# Substitutions in a minibinder against Secernin-2

Target, Secernin-2: MASSSPDAPCSCDCFVSVPPASAIPAVIFAKNSDRPRDEVQEVVFIPASTHTPGSRLQCTYIEVEQVWKTHAVILSRPSWLWGAEMGANEHGVCIGNEAVWTKEPVGEGEALLGMDLLRLALERSSTAQEAMHVIAGLLERYGQGGSCREDPVPFCYHNTFLLADRTEAWVLETAGRLWAAQRIQGRSLA

Starting binder: ENIKIIIYVDKDGNVTDAEVYLDGEYFELKNEYYMKEDGLHVAVFLFKSKDGTKQVFLVIVREN

Computed backbone of the complex, before any changes:
């Protein structure tokens, strides 16, 4: 049985405020991150792009089908992987991701990281609700799994996402290929 | 946890600076990025703690 012991469940905080709860007519999205100190982090801008029909996209561990058009994104990410821990796109969709450790036995395969799902959703969505459904669809089709750290640690098969846009926010929790979502209004800490 | 965010705007309503405190600790602004699409302005600010182990990703979305 896999052991759940890490810092992650209690050390990761997310904050979102959407109109009309915010003090200005803006979405305020903040996420605290506790990545290892020696891990190289970067903030990158990736412009909107079009892609050849039928092309394949290499994520951190696996390939997926690419879509025709991807949105511009700004990502905060570990440099060694393809996805991102948090980011925003040109339509004002914001997503933060947290891997969740569990005691239960987990599958052994490499698939999509939560951070890969985050980036795919930002690239493919213009609302928080659409982004949530993009993650769910990819999760159902490709699964999730793989190490979210460079060293040999147990695979992460559970993730939490905080998603927001100008009008609403969602918490999405995933376990294997299963998911559950809850809409939240106003200000939230997750 | 207790987060405090201060947003500075100019006369035209443009965000010119921001400050973030988490549990009373000042986080230093490291990067800022701007995107525009379909009448929206998206500003992204990255803040880091002094020891670099924590970060805040502040996203401000405005209609223009």

All structures and binding outcomes here come from computation, not from experiment.

## Strand 5 and its surroundings

Step 1 gives the binder alanine in place of Asp51 and threonine in place of Val59, and predicted binding is about the same. Thr59 keeps the backbone hydrogen bond to target Phe29 but loses valine's packing against target Phe29 and Ala88. Ala51 adds a backbone hydrogen bond to target Arg37. The starting design remains the running best.

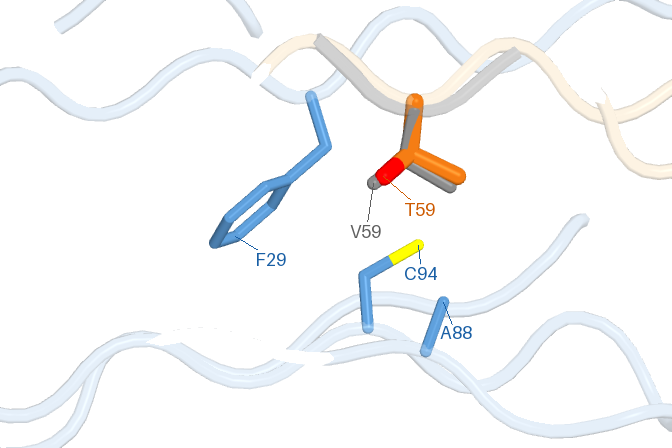
Threonine (orange) in place of Val59 (gray) near target Phe29, Ala88 and Cys94 (blue), with the old binder laid onto the new pose. Throughout, dashed lines are the polar contacts of just the one model drawn; the description keeps to bonds found in a majority of the models.

Step 2, tyrosine in place of Glu1 and phenylalanine in place of Leu46, also leaves predicted binding level. Tyr1 removes a negative charge near target Asp13 but makes little contact, while Phe46 adds target Ser76 to its packing. Neither is kept.

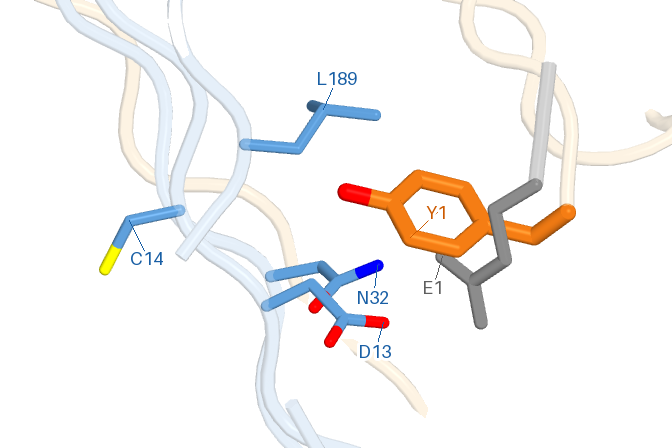
Tyrosine in place of Glu1, near target Asp13, Cys14 and Asn32.

Step 3 puts tyrosine in place of Glu37 and aspartate in place of Phe57, giving a better predicted binder and a new running best. Tyr37 lies against target Glu90 without glutamate's like charge. Asp57 hydrogen-bonds to target Ser76 and pairs its backbone with target Lys31, though it sits near the target's acidic Glu85. Either the relieved repulsion or the new hydrogen bonds could explain the gain.

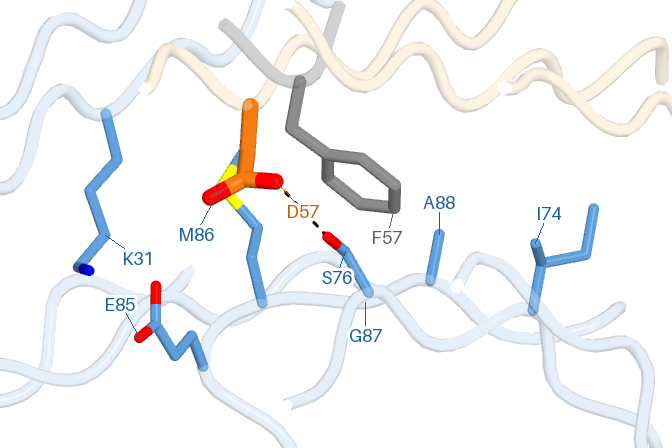
Aspartate in place of Phe57, near target Lys31, Ser76, Glu85 and Met86.

In step 4, leucine in place of Ile7 and valine in place of Tyr37 are predicted to boost binding, and both carry forward. Val37 still rests on target Glu90, so that contact needs no ring. Leu7 largely withdraws from target Ile28, which binder Ile60 now meets, and binder Met35 gains target Ala72. The benefit may lie in this repacking.

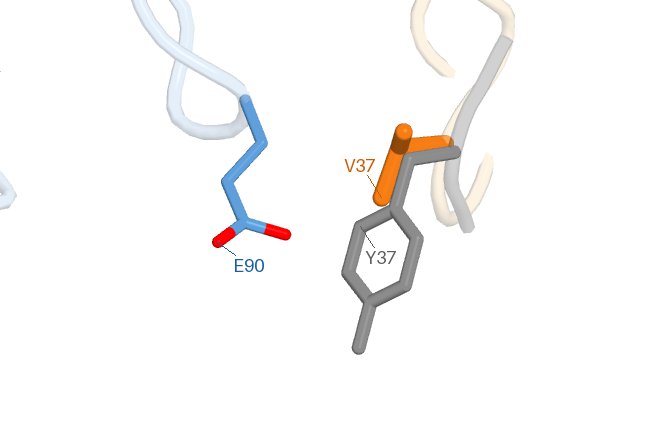
Valine in place of Tyr37, beside target Glu90.

Step 5, with aspartate in place of Asn31 and leucine in place of Asp57, is a poorer predicted binder and is dropped. Asp31 loses contact with target Val43. Leu57 keeps the backbone pairing, but its hydrocarbon side chain cannot hydrogen-bond to target Ser76. Either loss may matter.

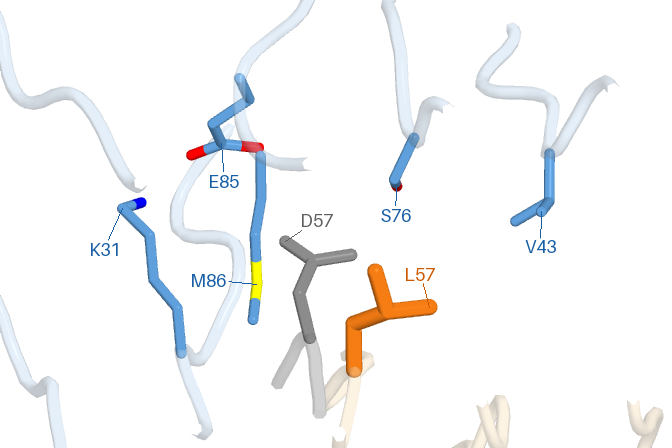
Leucine in place of Asp57, near target Lys31, Ser76 and Met86.

## Strand 4 and the adjoining loop

Step 6 brings aspartate in place of Glu32 and leucine in place of Lys48, with no real change in predicted binding. Position 32 only grazes target Val43 either way, and position 48 trades target Gln41 for Arg35. The running best stands.

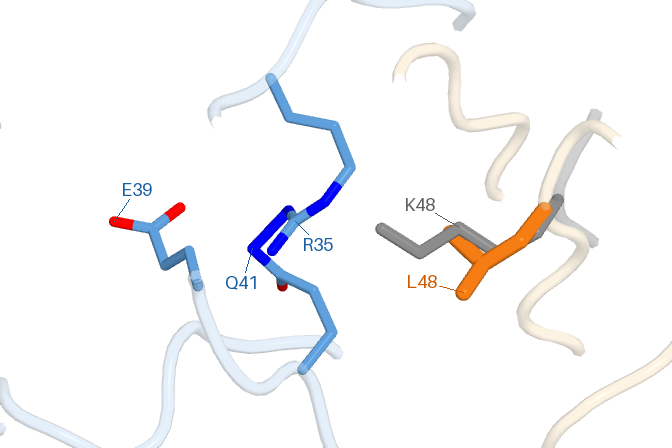
Leucine in place of Lys48, near target Arg35, Glu39 and Gln41.

With isoleucine in place of both Val9 and Val42, step 7 is a comparable predicted binder and is not kept. Ile9 hardly reaches the target. Val42 only skims target Ile74, Ala88 and Asn89, whereas Ile42 leans on target Glu90, but binder Met35 loses target Ala72.

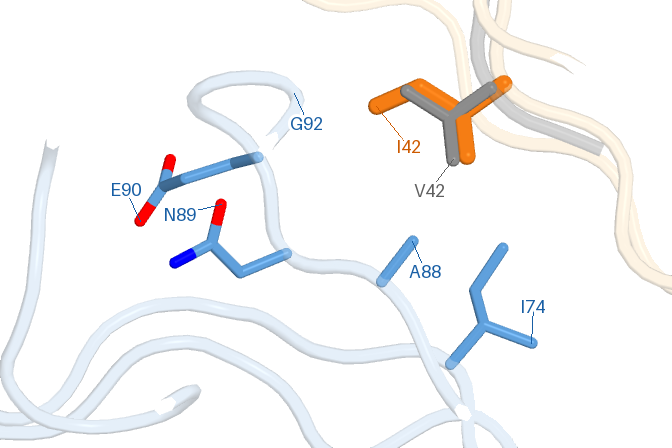
Isoleucine in place of Val42, near target Ile74, Asn89 and Glu90.

Step 8, tyrosine in place of Thr53, makes little difference to predicted binding and is set aside. Both residues rest against target Arg37 and share a backbone hydrogen bond with target Arg35, so the ring finds no new partner.

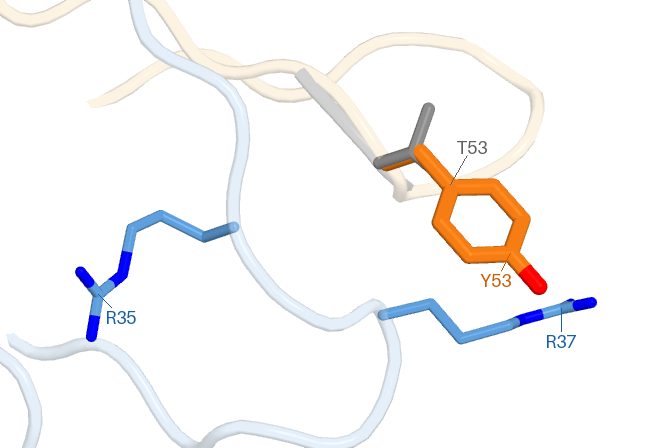
Tyrosine in place of Thr53, beside target Arg35 and Arg37.

Step 9 puts tryptophan in place of Glu32 and tyrosine in place of Val42, and the result is a far poorer predicted binder. Trp32 stays at the margin. Tyr42 presses against target Ile74, Asn89 and Glu90 and hydrogen-bonds to the Glu90 backbone, while binder Met35 loses target Ala72 and Asn89. The ring may crowd this patch despite its added contacts. Both substitutions are dropped.

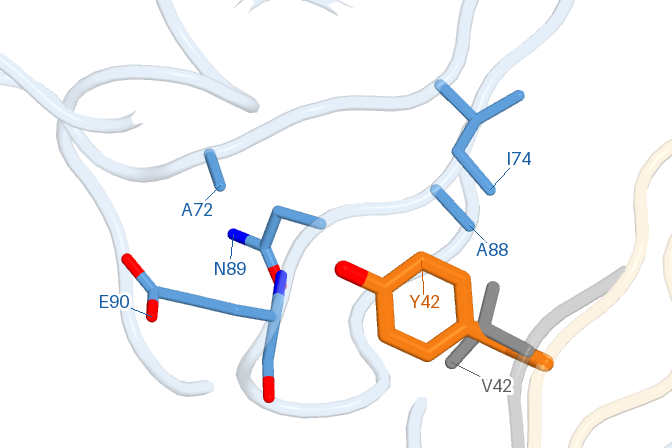
Tyrosine in place of Val42, near target Ala72, Ile74, Asn89 and Glu90.

In step 10, methionine in place of Val42 is predicted to diminish binding. Met42 reaches target Asn89 and Glu90, and binder Met35 again loses target Ala72 and Asn89. This lone substitution ties the cost to position 42, where room seems limited: isoleucine can fit, but longer side chains apparently disturb their neighbours. Valine stays.

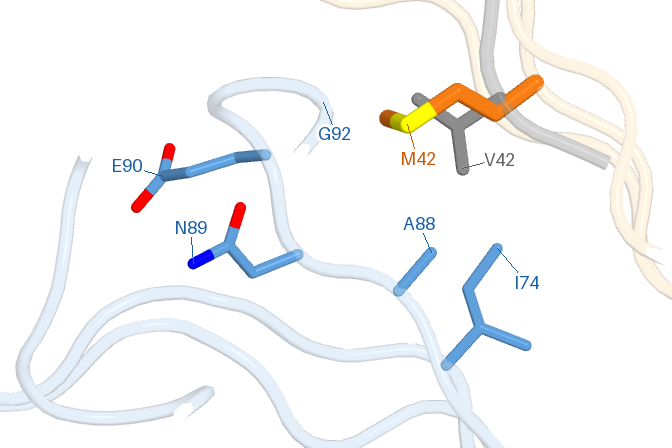
Methionine in place of Val42, near target Ile74, Asn89 and Glu90.

## Strands 3 and 5

Step 11, methionine in place of Asn31 and valine in place of Met35, holds predicted binding steady. Met31 extends from target Val43 to Gln41 and Glu42. Val35 keeps target Ile74 but gives up Phe45, Ala72, Asn89 and Glu90. The gain and loss may cancel, or neither may matter much. The running best is unchanged.

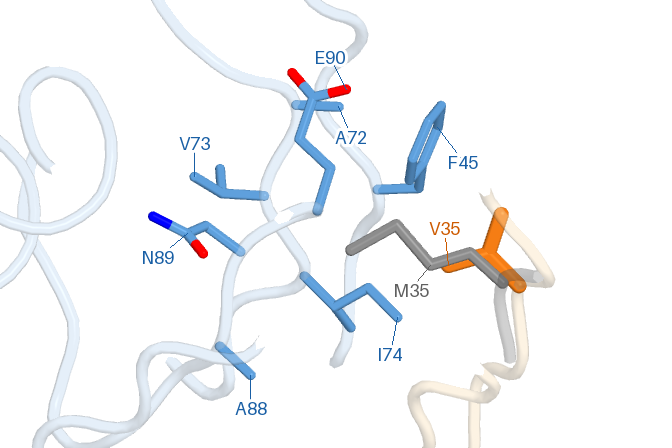
Valine in place of Met35, near target Phe45, Ala72, Ile74, Asn89 and Glu90.

Serine in place of Tyr33 and tyrosine in place of Gln55 make step 12 a similar predicted binder. Ser33 keeps target Ile74 and lets go of Phe45. Tyr55 swaps a hydrogen bond to target Glu85 for one to the backbone of target Glu39, and stays paired with the target's Ser33. Neither carries forward.

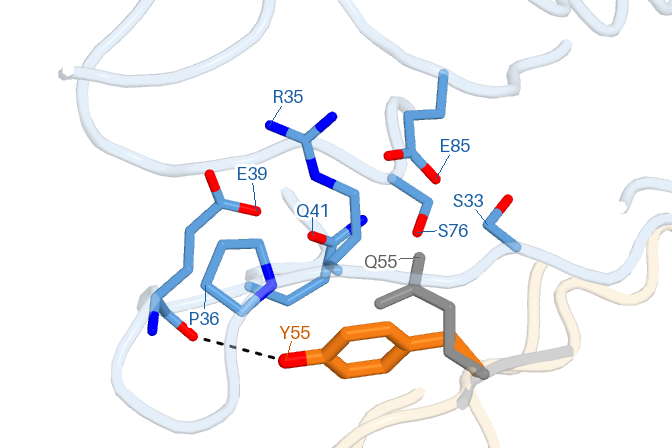
Tyrosine in place of Gln55, near target Ser33, Arg35, Glu39 and Gln41.

Step 13 has glutamine in place of Glu32 and asparagine in place of Gln55, and predicted binding again stays about even. Gln32 remains peripheral. The shorter Asn55 hydrogen-bonds to target Gln41 instead of Glu85, with its backbone pairing intact. The running best still dates from step 4.

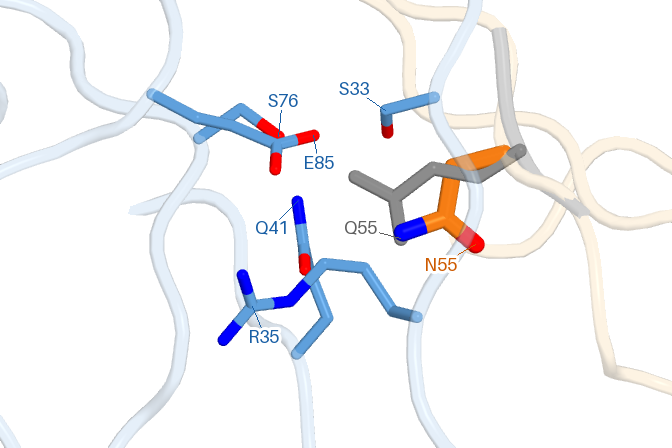
Asparagine in place of Gln55, near target Ser33, Gln41 and Glu85.

Step 14, alanine in place of Val59, is a better predicted binder and becomes the running best. Ala59 loses target Cys94 but keeps its contact with target Met86 and its backbone bond to target Phe29. Binder Asp57 now packs against target Ser76 as well as bonding to it. A smaller side chain may let the strand settle closer, which would fit the lack of gain with valine-sized threonine in step 1.

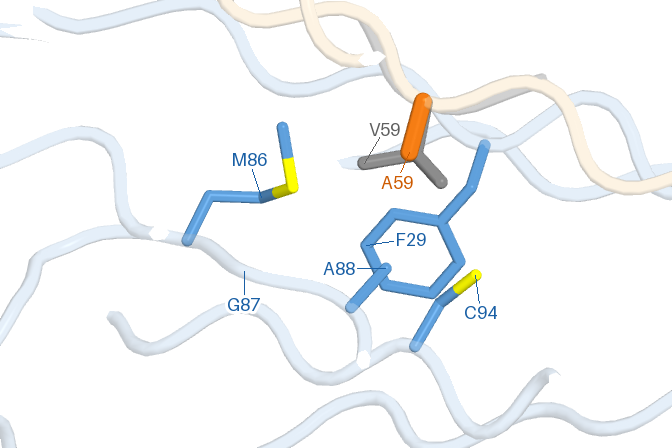
Alanine in place of Val59, near target Phe29, Met86 and Cys94.

In step 15, isoleucine in place of Val42 and phenylalanine in place of Asp57 are predicted to diminish binding, and both are dropped. Phe57 adds packing with target Phe29 and Gly87 but forfeits the hydrogen bond to target Ser76. Since Ile42 is tolerated in step 7, position 57 is the likelier cause, although binder Met35 also loses target Ala72 and Asn89.

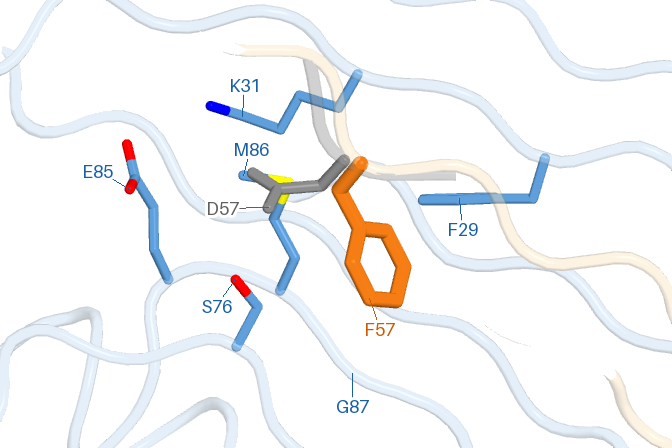
Phenylalanine in place of Asp57, near target Phe29, Ser76, Met86 and Gly87.

Step 16 puts alanine in place of Tyr33 and tyrosine in place of Arg62, a pair that is predicted to boost binding and is kept. Ala33 holds target Ile74 but loses Phe45, and Tyr62 lies against target Ala26 just as arginine does. These contacts do not explain the gain, and neither substitution can take sole credit.

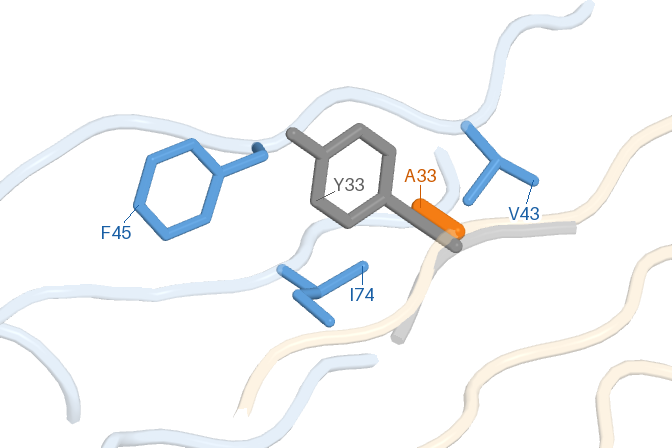
Alanine in place of Tyr33, near target Val43, Phe45 and Ile74.

## The whole interface

The design from step 16 is the best overall, a far better predicted binder than the start, with a confidently modelled interface. It carries Leu7, Ala33, Val37, Asp57, Ala59 and Tyr62.

Final binder: ENIKIILYVDKDGNVTDAEVYLDGEYFELKNEAYMKVDGLHVAVFLFKSKDGTKQVDLAIVYEN

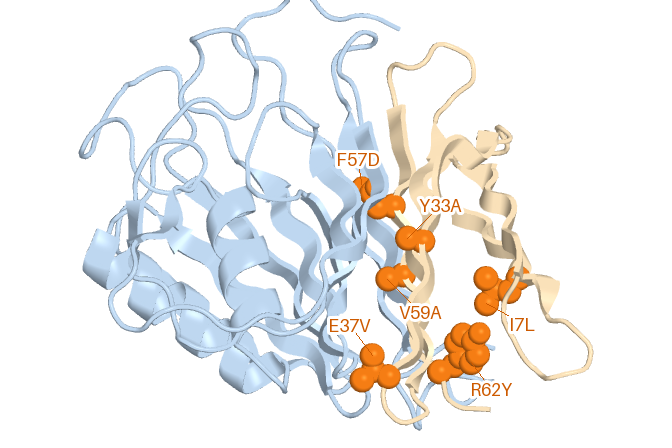
The final complex, with the target pale blue, the binder pale orange and side chains that differ from the start as orange spheres.

The predictions favor a binder that pairs a strand with the target, running backbone hydrogen bonds from binder positions 53, 55, 57, 59 and 61 to target Arg35, Ser33, Lys31, Phe29 and Val27. Along it they favor a small alanine at 59 and, judging from paired substitutions, an aspartate at 57 that can bond to target Ser76. Positions 53 and 55 tolerate the alternatives tried.

Beside this strand, binder Ala33, Met35 and Val44 cover target Ile74, while binder Asn31, Val44 and Leu46 cover target Val43, with no ring needed at 33. Binder Leu40, Val61 and Glu63 meet target Arg166, the glutamate through a salt bridge, though these positions are never varied. The predictions lean toward an uncharged residue at 37, next to target Glu90, and a compact one at 42. They disfavor long or aromatic side chains at 42 and probably hydrophobic ones at 57, even when these add contacts.